The starting design is a 64-residue helical minibinder, and its target is a response regulator from Gemmatimonadota, or possibly one domain of it. Every complex described here is a model, and every binding outcome is computed from such models rather than measured.

The target sequence: MAARKILVIEDEAGARDALESLLSEDGYTVCTAGTGKSGLERLHEFHPDTVVCDFYLPDIDGLQVLRAIRSDFSGGVTVIVITAGGACEETESALRSEADVFLQKPIDLSKFRRALQLSSPMPRRREVHSH

The starting binder: MTREERAKILRRNMLGLMGGEPFLRQPKAEIEETLRSWVRPLRLSPDDVEILEKEFGVDLSPPQ

Predicted structure:
Amino acid sequence: MAARKILVIEDEAGARDALESLLSEDGYTVCTAGTGKSGLERLHEFHPDTVVCDFYLPDIDGLQVLRAIRSDFSGGVTVIVITAGGACEETESALRSEADVFLQKPIDLSKFRRALQLSSPMPRRREVHSH
Amino acid sequence: MTREERAKILRRNMLGLMGGEPFLRQPKAEIEETLRSWVRPLRLSPDDVEILEKEFGVDLSPPQ
Repeated sequence: MAARKILVIEDEAGARDALESLLSEDGYTVCTAGTGKSGLERLHEFHPDTVVCDFYLPDIDGLQVLRAIRSDFSGGVTVIVITAGGACEETESALRSEADVFLQKPIDLSKFRRALQLSSPMPRRREVHSH
Repeated sequence: MTREERAKILRRNMLGLMGGEPFLRQPKAEIEETLRSWVRPLRLSPDDVEILEKEFGVDLSPPQ
């Protein structure tokens, strides 16, 4: 079973470190980014199966990140957006419609782990092989 | 690192995961349940658990 690759885009260092530690302990290969733009650059280098993205980021928001991923990747990357809340109804509606999973903080670990399992890959031949 | 420095880091990490200060406005039982669910996944030491209990004013012993 190949280790799934998760990119975490979260500007708050404490949350970023905690998510990285949790996901690495669960057996995922994890890369992190502190801004939306650096996350998108790492997405092209790291080729994650899943992106976990906070909505509030210092440069662009998580909806903009999501849409950039959709523009560059035709359904090959699962996007989970997490928010502390407070976005307007239009933005939340877009997130619920466009993200694969939309979660709110405080992060419920059971829901989070379920979301990661629901994003389990179809036979995606990203594997330029591989291994 | 001092206990006070560790407490600041741990508080920052947990609030980041929980959505910030609004998390603290919930009923104590909800705060306890949420924080308790992260003790094992984050591999918090007994000292870390004690720090969290003090910082958040909660009891993180497993419920019966």

In the binder's first helix, Asn13 rests against target Gly14, Leu17 lies on target Ala15, Ala18 and Leu19, and the backbone of Gly16 hydrogen-bonds to target Lys105. Binder Met18 and Phe23 both meet Pro106 in a target loop. In the binder's third helix, Trp38 spans target Leu22, Ile107 and Leu109, Pro41 touches target Leu109, and Leu42 touches target Ala18. Just beyond, binder Arg43 forms a salt bridge with target Glu25.

Does tyrosine in place of Leu42 make the binder less effective? No, it is predicted to bind about equally well. The ring lies against target Leu109, whereas leucine meets Ala18. Binder Arg12 gains a salt bridge to target Asp17 and binder Pro41 a backbone hydrogen bond to target Arg113, but binder Trp38 leaves target Leu22. The changes may offset one another, and the swap is not kept.

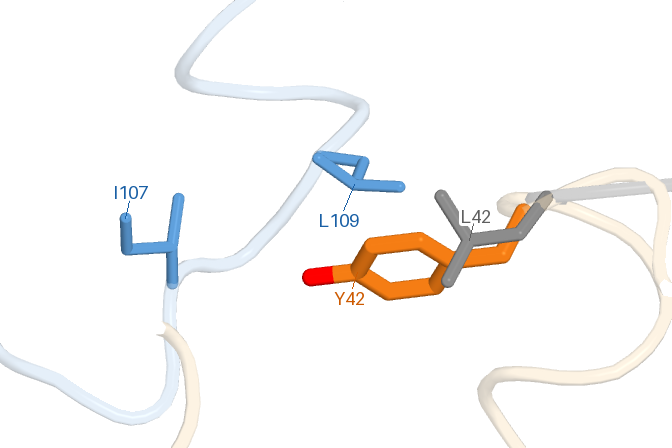
Tyrosine (orange) in place of Leu42 (gray), with target Ile107 and Leu109 (blue) and the old binder laid onto the new pose. In every panel, a dashed line is a polar contact in that particular model; a bond that most other predictions lack is treated as absent in the text.

Is binding preserved with phenylalanine in place of the binder's Leu17? No, predicted binding is reduced. Leucine fits against target Ala15, Ala18 and Leu19, while the mutant has no reliably modelled position on the target. Phenylalanine is also hydrophobic, so its broad, rigid ring may be the difficulty.

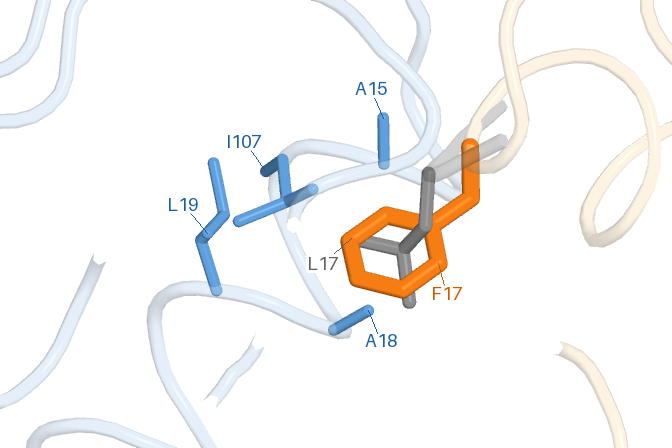
Phenylalanine in place of Leu17, with target Ala15, Ala18, Leu19 and Ile107.

Is arginine in place of the binder's Leu17 a gain, a loss or neutral? A predicted loss. The model cannot place this mutant with confidence, but the patch that leucine covers is nonpolar and probably offers little to compensate for burying a charge.

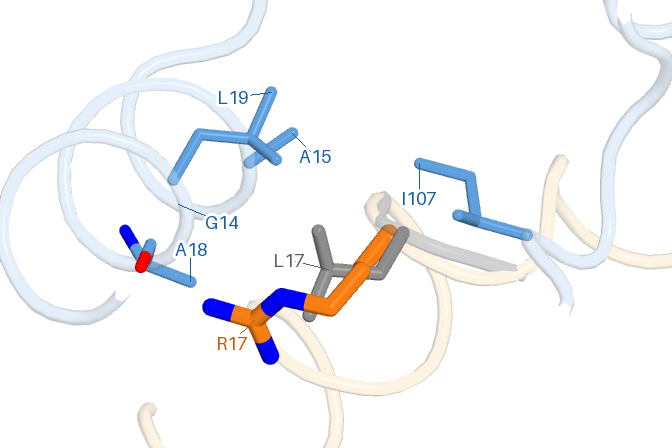
Arginine in place of Leu17, overlaid on the earlier pose, with target Ala15, Ala18, Leu19 and Ile107.

Does glutamate in place of Gly19 weaken the binder's hold? Yes, the hold is expected to be weaker. This glycine sits in a binder loop, just grazing target Ala84 and Lys105. A glutamate might seem a natural partner for the lysine, but no dependable arrangement emerges to support that pairing.

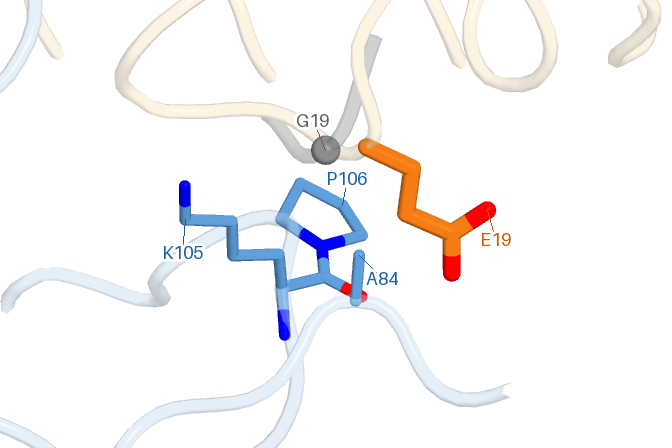
Glutamate in place of Gly19, with target Ala84, Lys105 and Pro106.

Does binding survive leucine in place of the binder's Met18? Yes, it is essentially preserved in the prediction. Methionine presses on target Pro106, whereas the shorter leucine only brushes it and Lys105. Binder Trp38 gains contact with that proline while losing target Leu22, which may partly compensate. The starting design remains the best design so far.

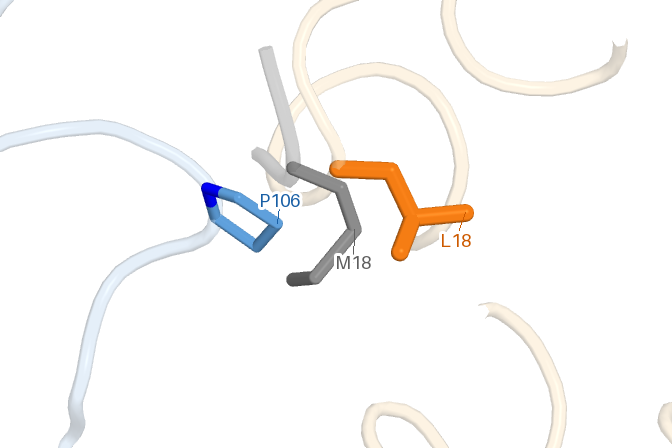
Leucine in place of Met18, beside target Pro106.

Does tyrosine in place of the binder's Gly19 count as a gain, a loss or neutral? A computed loss. A large ring could in principle build on glycine's faint contact with target Ala84 and Lys105, but the mutant's placement is uncertain. With glutamate also unfavorable, charge alone is unlikely to be the explanation.

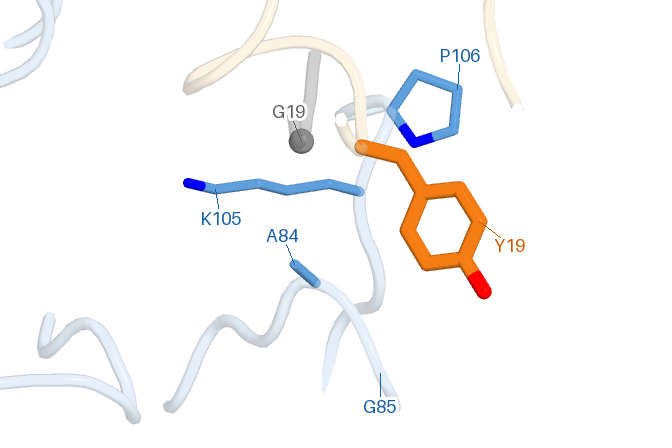
Tyrosine in place of Gly19, with target Ala84, Gly85, Lys105 and Pro106.

Is the binder less effective with valine in place of Leu42? No, its predicted binding is about the same. Valine gives up leucine's contact with target Ala18 and scarcely reaches target Leu22 and Leu109. One salt bridge is traded for another, as binder Arg43 loses target Glu25 and binder Arg12 finds target Asp17. The swap is not carried forward.

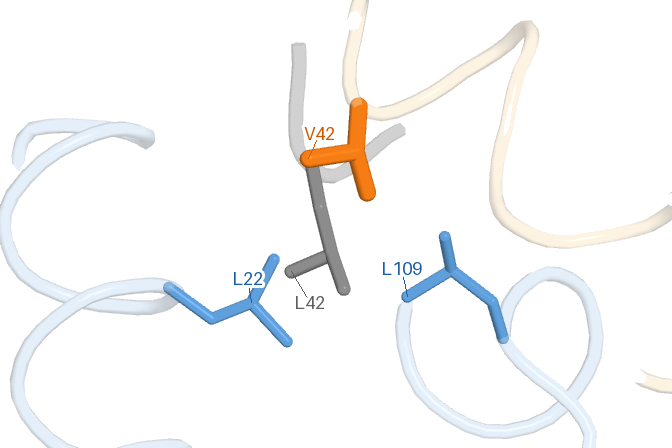
Valine in place of Leu42, with target Leu22 and Leu109 and the old binder laid onto the new pose.

Is binding maintained with lysine in place of the binder's Leu17? No, it is predicted to fall, and no trustworthy complex is found. Lysine has a long hydrocarbon stem, but its charged tip probably suits the target's Ala15, Ala18 and Leu19 as poorly as arginine's does.

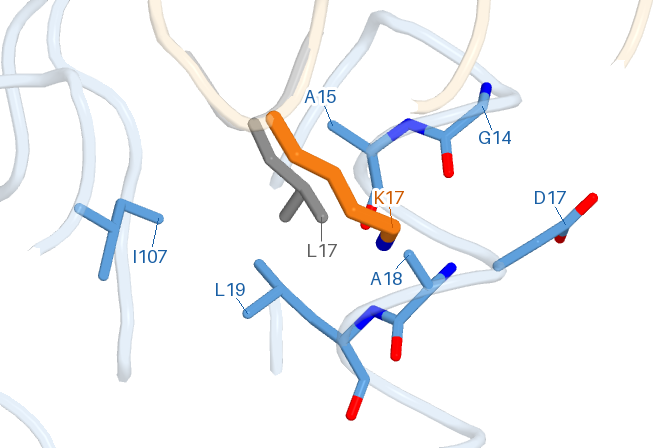
Lysine in place of Leu17, overlaid on the earlier pose, with target Ala15, Asp17, Ala18 and Leu19.

Does methionine in place of the binder's Gly19 bring a gain, a loss or no change? A predicted loss, again without a settled position on the target. Charged, aromatic and flexible nonpolar side chains all fare worse here. The binder's loop may need glycine's unusual backbone freedom, or there may be too little room beside target Ala84 and Lys105.

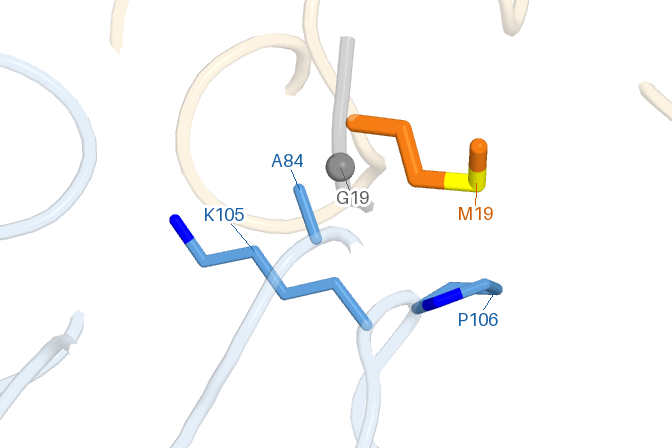
Methionine in place of Gly19, with target Ala84, Lys105 and Pro106.

Does glutamate in place of Pro41 render the binder less effective? No, it is predicted to be far more effective, and this mutant becomes the best design so far. Proline touches only target Leu109. Glutamate keeps that contact, adds target Ser110, and engages target Arg113 through both a salt bridge and a backbone hydrogen bond. Elsewhere, binder Arg12 pairs with target Asp17, binder Trp38 shifts its packing from target Leu22 and Ile107 to Pro106, and binder Gly16 loses its hydrogen bond to target Lys105.

The Arg12 pairing and the backbone bond to the target's arginine each appear in earlier neutral mutants, so glutamate's own charge pair and added packing are likelier sources of the gain. Removing a proline may also steady the third helix.

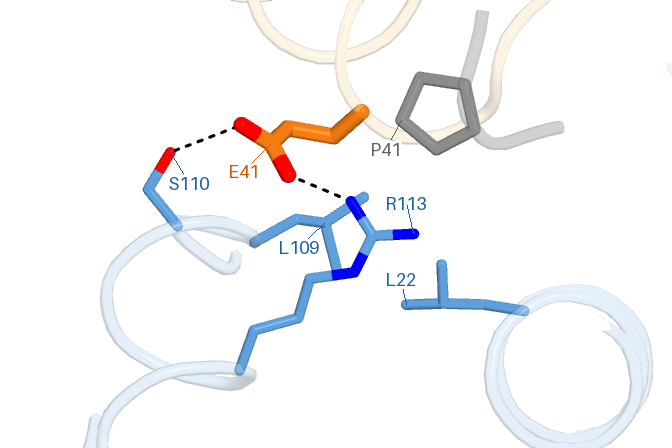
Glutamate in place of Pro41, with target Leu22, Leu109, Ser110 and Arg113.

With Glu41 now in the binder, is binding preserved with histidine in place of Arg12? No, modelled binding is reduced. Arginine reaches from the first helix to touch target Gly14 and form a salt bridge with Asp17. Histidine hydrogen-bonds to both and also touches target Ala13, while binder Leu17 slips off target Leu19. These new contacts from a mostly uncharged ring apparently do not replace what is lost.

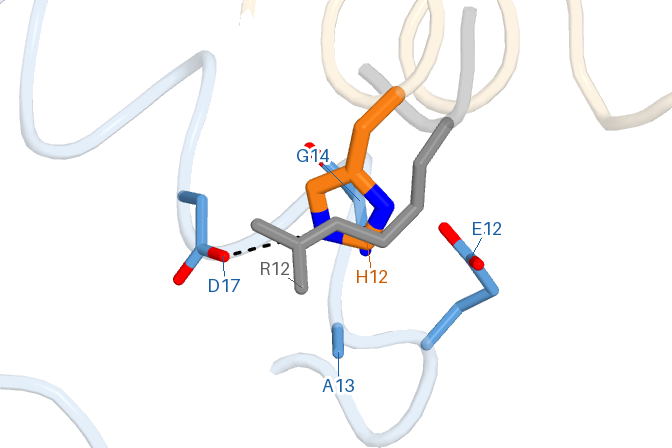
Histidine in place of Arg12, with target Glu12, Ala13, Gly14 and Asp17.

Is histidine in place of the binder's Gly16 a gain, a loss or neutral? A large predicted loss. This first-helix glycine lies in light contact with target Glu12, Gly14, Ala15 and Lys105, and the mutant cannot be positioned reliably. A ring here plausibly keeps the helix from approaching the target closely.

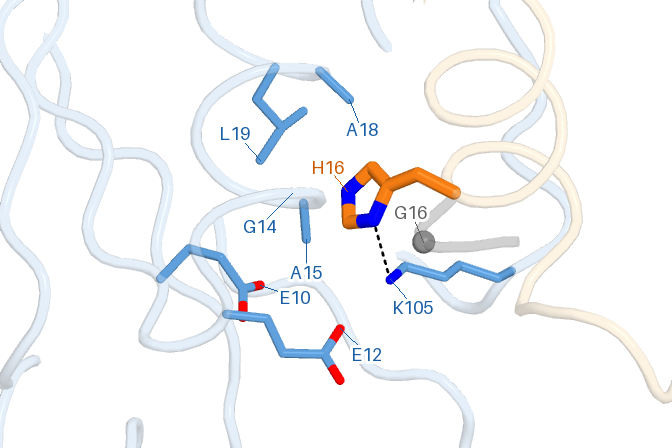
Histidine in place of Gly16, with target Glu12, Gly14, Ala15 and Lys105.

Does leucine in place of Asn13 make the binder less effective? Yes, far less so in the prediction. Asparagine sits against target Gly14 and Ala18 in the best design so far, and leucine keeps only the alanine. Binder Leu17 exchanges target Leu19 for Leu109, and binder Leu42 loses target Leu22, suggesting that the swap disturbs how both helices sit.

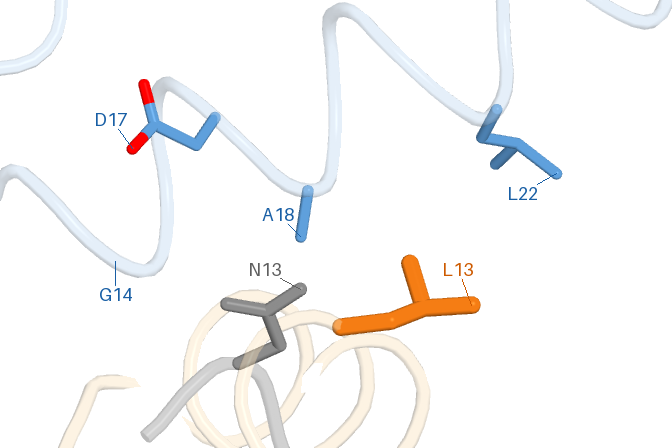
Leucine in place of Asn13, with target Gly14, Asp17, Ala18 and Leu22.

Does binding hold up with glutamate in place of the binder's Leu17? No, it is predicted to drop sharply. Leucine now covers target Ala18 and Leu19 and shares a backbone-to-backbone hydrogen bond with target Ile107. The mutant yields no convincing complex. Since both kinds of charge and an aromatic ring are unfavorable, this site seems to select for shape as well as hydrophobicity.

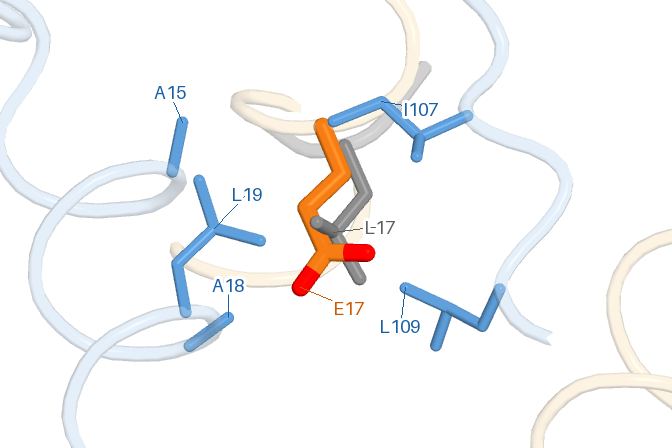
Glutamate in place of Leu17, overlaid on the earlier pose, with target Ala18, Leu19, Ile107 and Leu109.

In the binder carrying Glu41, is tyrosine in place of Leu42 a gain, a loss or neutral? A large computed loss. Both side chains lie against target Leu22 and Leu109, so the contacts do not explain it. The same swap is neutral when the binder has Pro41, which shows how an outcome can depend on a neighboring residue.

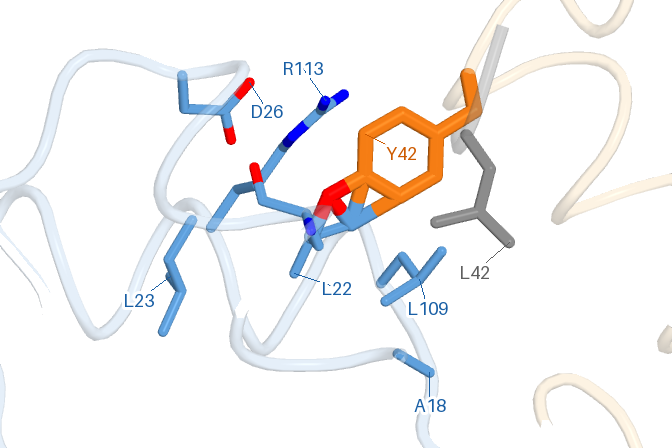
Tyrosine in place of Leu42, with target Leu22, Asp26, Leu109 and Arg113.

Does isoleucine in place of Arg12 weaken the binder? Yes, weaker binding is predicted. Isoleucine hardly reaches target Gly14 and cannot form arginine's salt bridge with target Asp17. Together with the histidine mutant, this suggests a preference for a long, positively charged side chain.

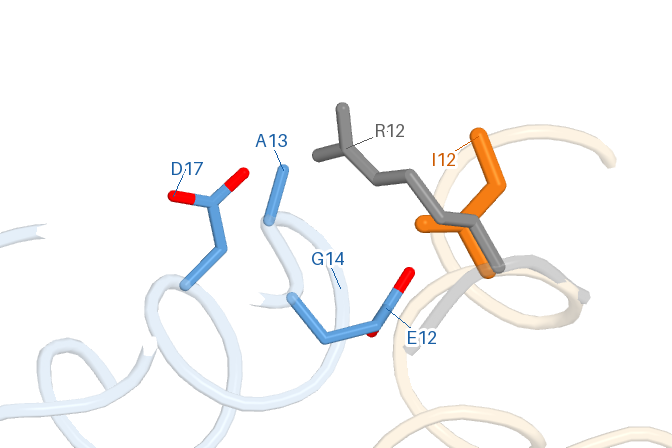
Isoleucine in place of Arg12, with target Glu12, Ala13, Gly14 and Asp17.

Is binding preserved with phenylalanine in place of the binder's Leu42? Yes, predicted binding is essentially unchanged, and leucine stays. The ring keeps target Leu22 and Leu109 and adds Ala18 without clear benefit. Since a ring is tolerated, tyrosine's hydroxyl is the likely source of its penalty, though only in the binder with Glu41.

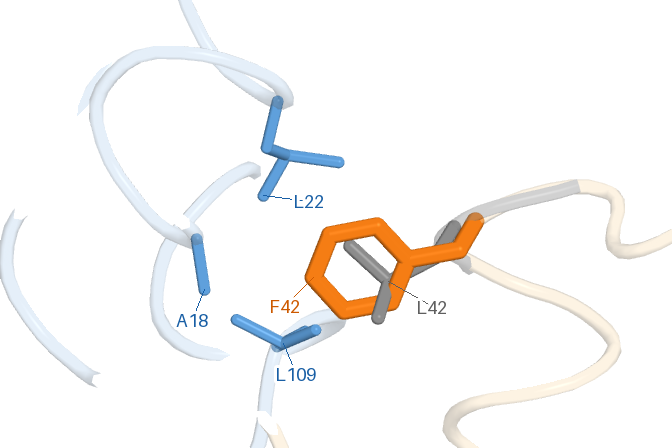
Phenylalanine in place of Leu42, with target Ala18, Leu22 and Leu109.

Does tyrosine in place of the binder's Trp38 amount to a gain, a loss or no change? A predicted gain, and the swap is kept. Both residues touch target Leu109 and hydrogen-bond to the backbone of target Ile107. Tyrosine also nestles against that isoleucine, whereas tryptophan leans on target Pro106, and binder Leu17 now reaches target Leu109. The smaller ring may allow a closer fit while retaining the hydrogen bond.

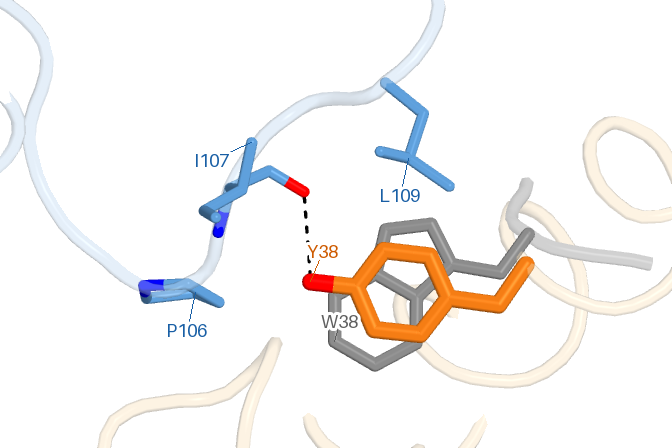
Tyrosine in place of Trp38, with target Pro106, Ile107 and Leu109.

The best design overall carries glutamate in place of Pro41 and tyrosine in place of Trp38. It is predicted to bind far better than the starting design, and its interface is modelled with confidence.

Its sequence: MTREERAKILRRNMLGLMGGEPFLRQPKAEIEETLRSYVRELRLSPDDVEILEKEFGVDLSPPQ

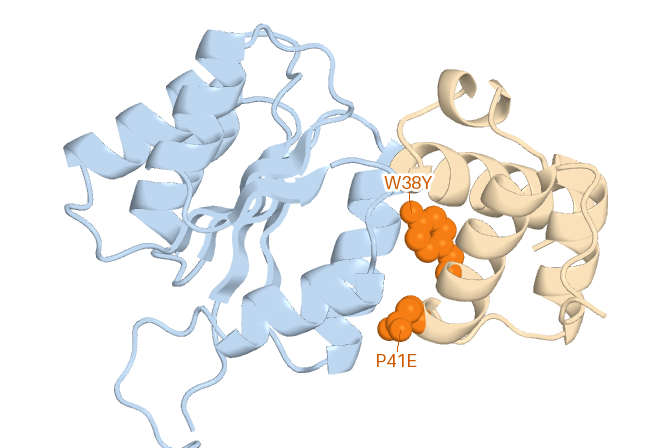
The final complex, with the target pale blue, the binder pale orange, and binder Tyr38 and Glu41 as orange spheres.

What, then, does this target want from a binder? The predictions favor a closely fitted nonpolar center. On the binder, that means leucine at 17 against target Ala18, Leu19 and Leu109, tyrosine at 38 bonding to the backbone of target Ile107, and leucine or phenylalanine at 42 against target Leu22 and Leu109. Binder Met18 and Phe23 cover target Pro106, with leucine tolerated at 18 in the starting design.

Around that center, the predictions favor complementary charges, above all glutamate at binder position 41 facing target Arg113. Binder Arg43 pairs with target Glu25, although it also lies near the like charge of target Arg113. Arginine is preferred at binder position 12, even though the final model shows it only against target Gly14, without the salt bridge to Asp17.

The swaps they disfavor in the binder are a charge or phenylalanine at 17, leucine in place of Asn13, tyrosine at 42 alongside Glu41, and added bulk at Gly16 or Gly19, where glycine fares better than every replacement tried.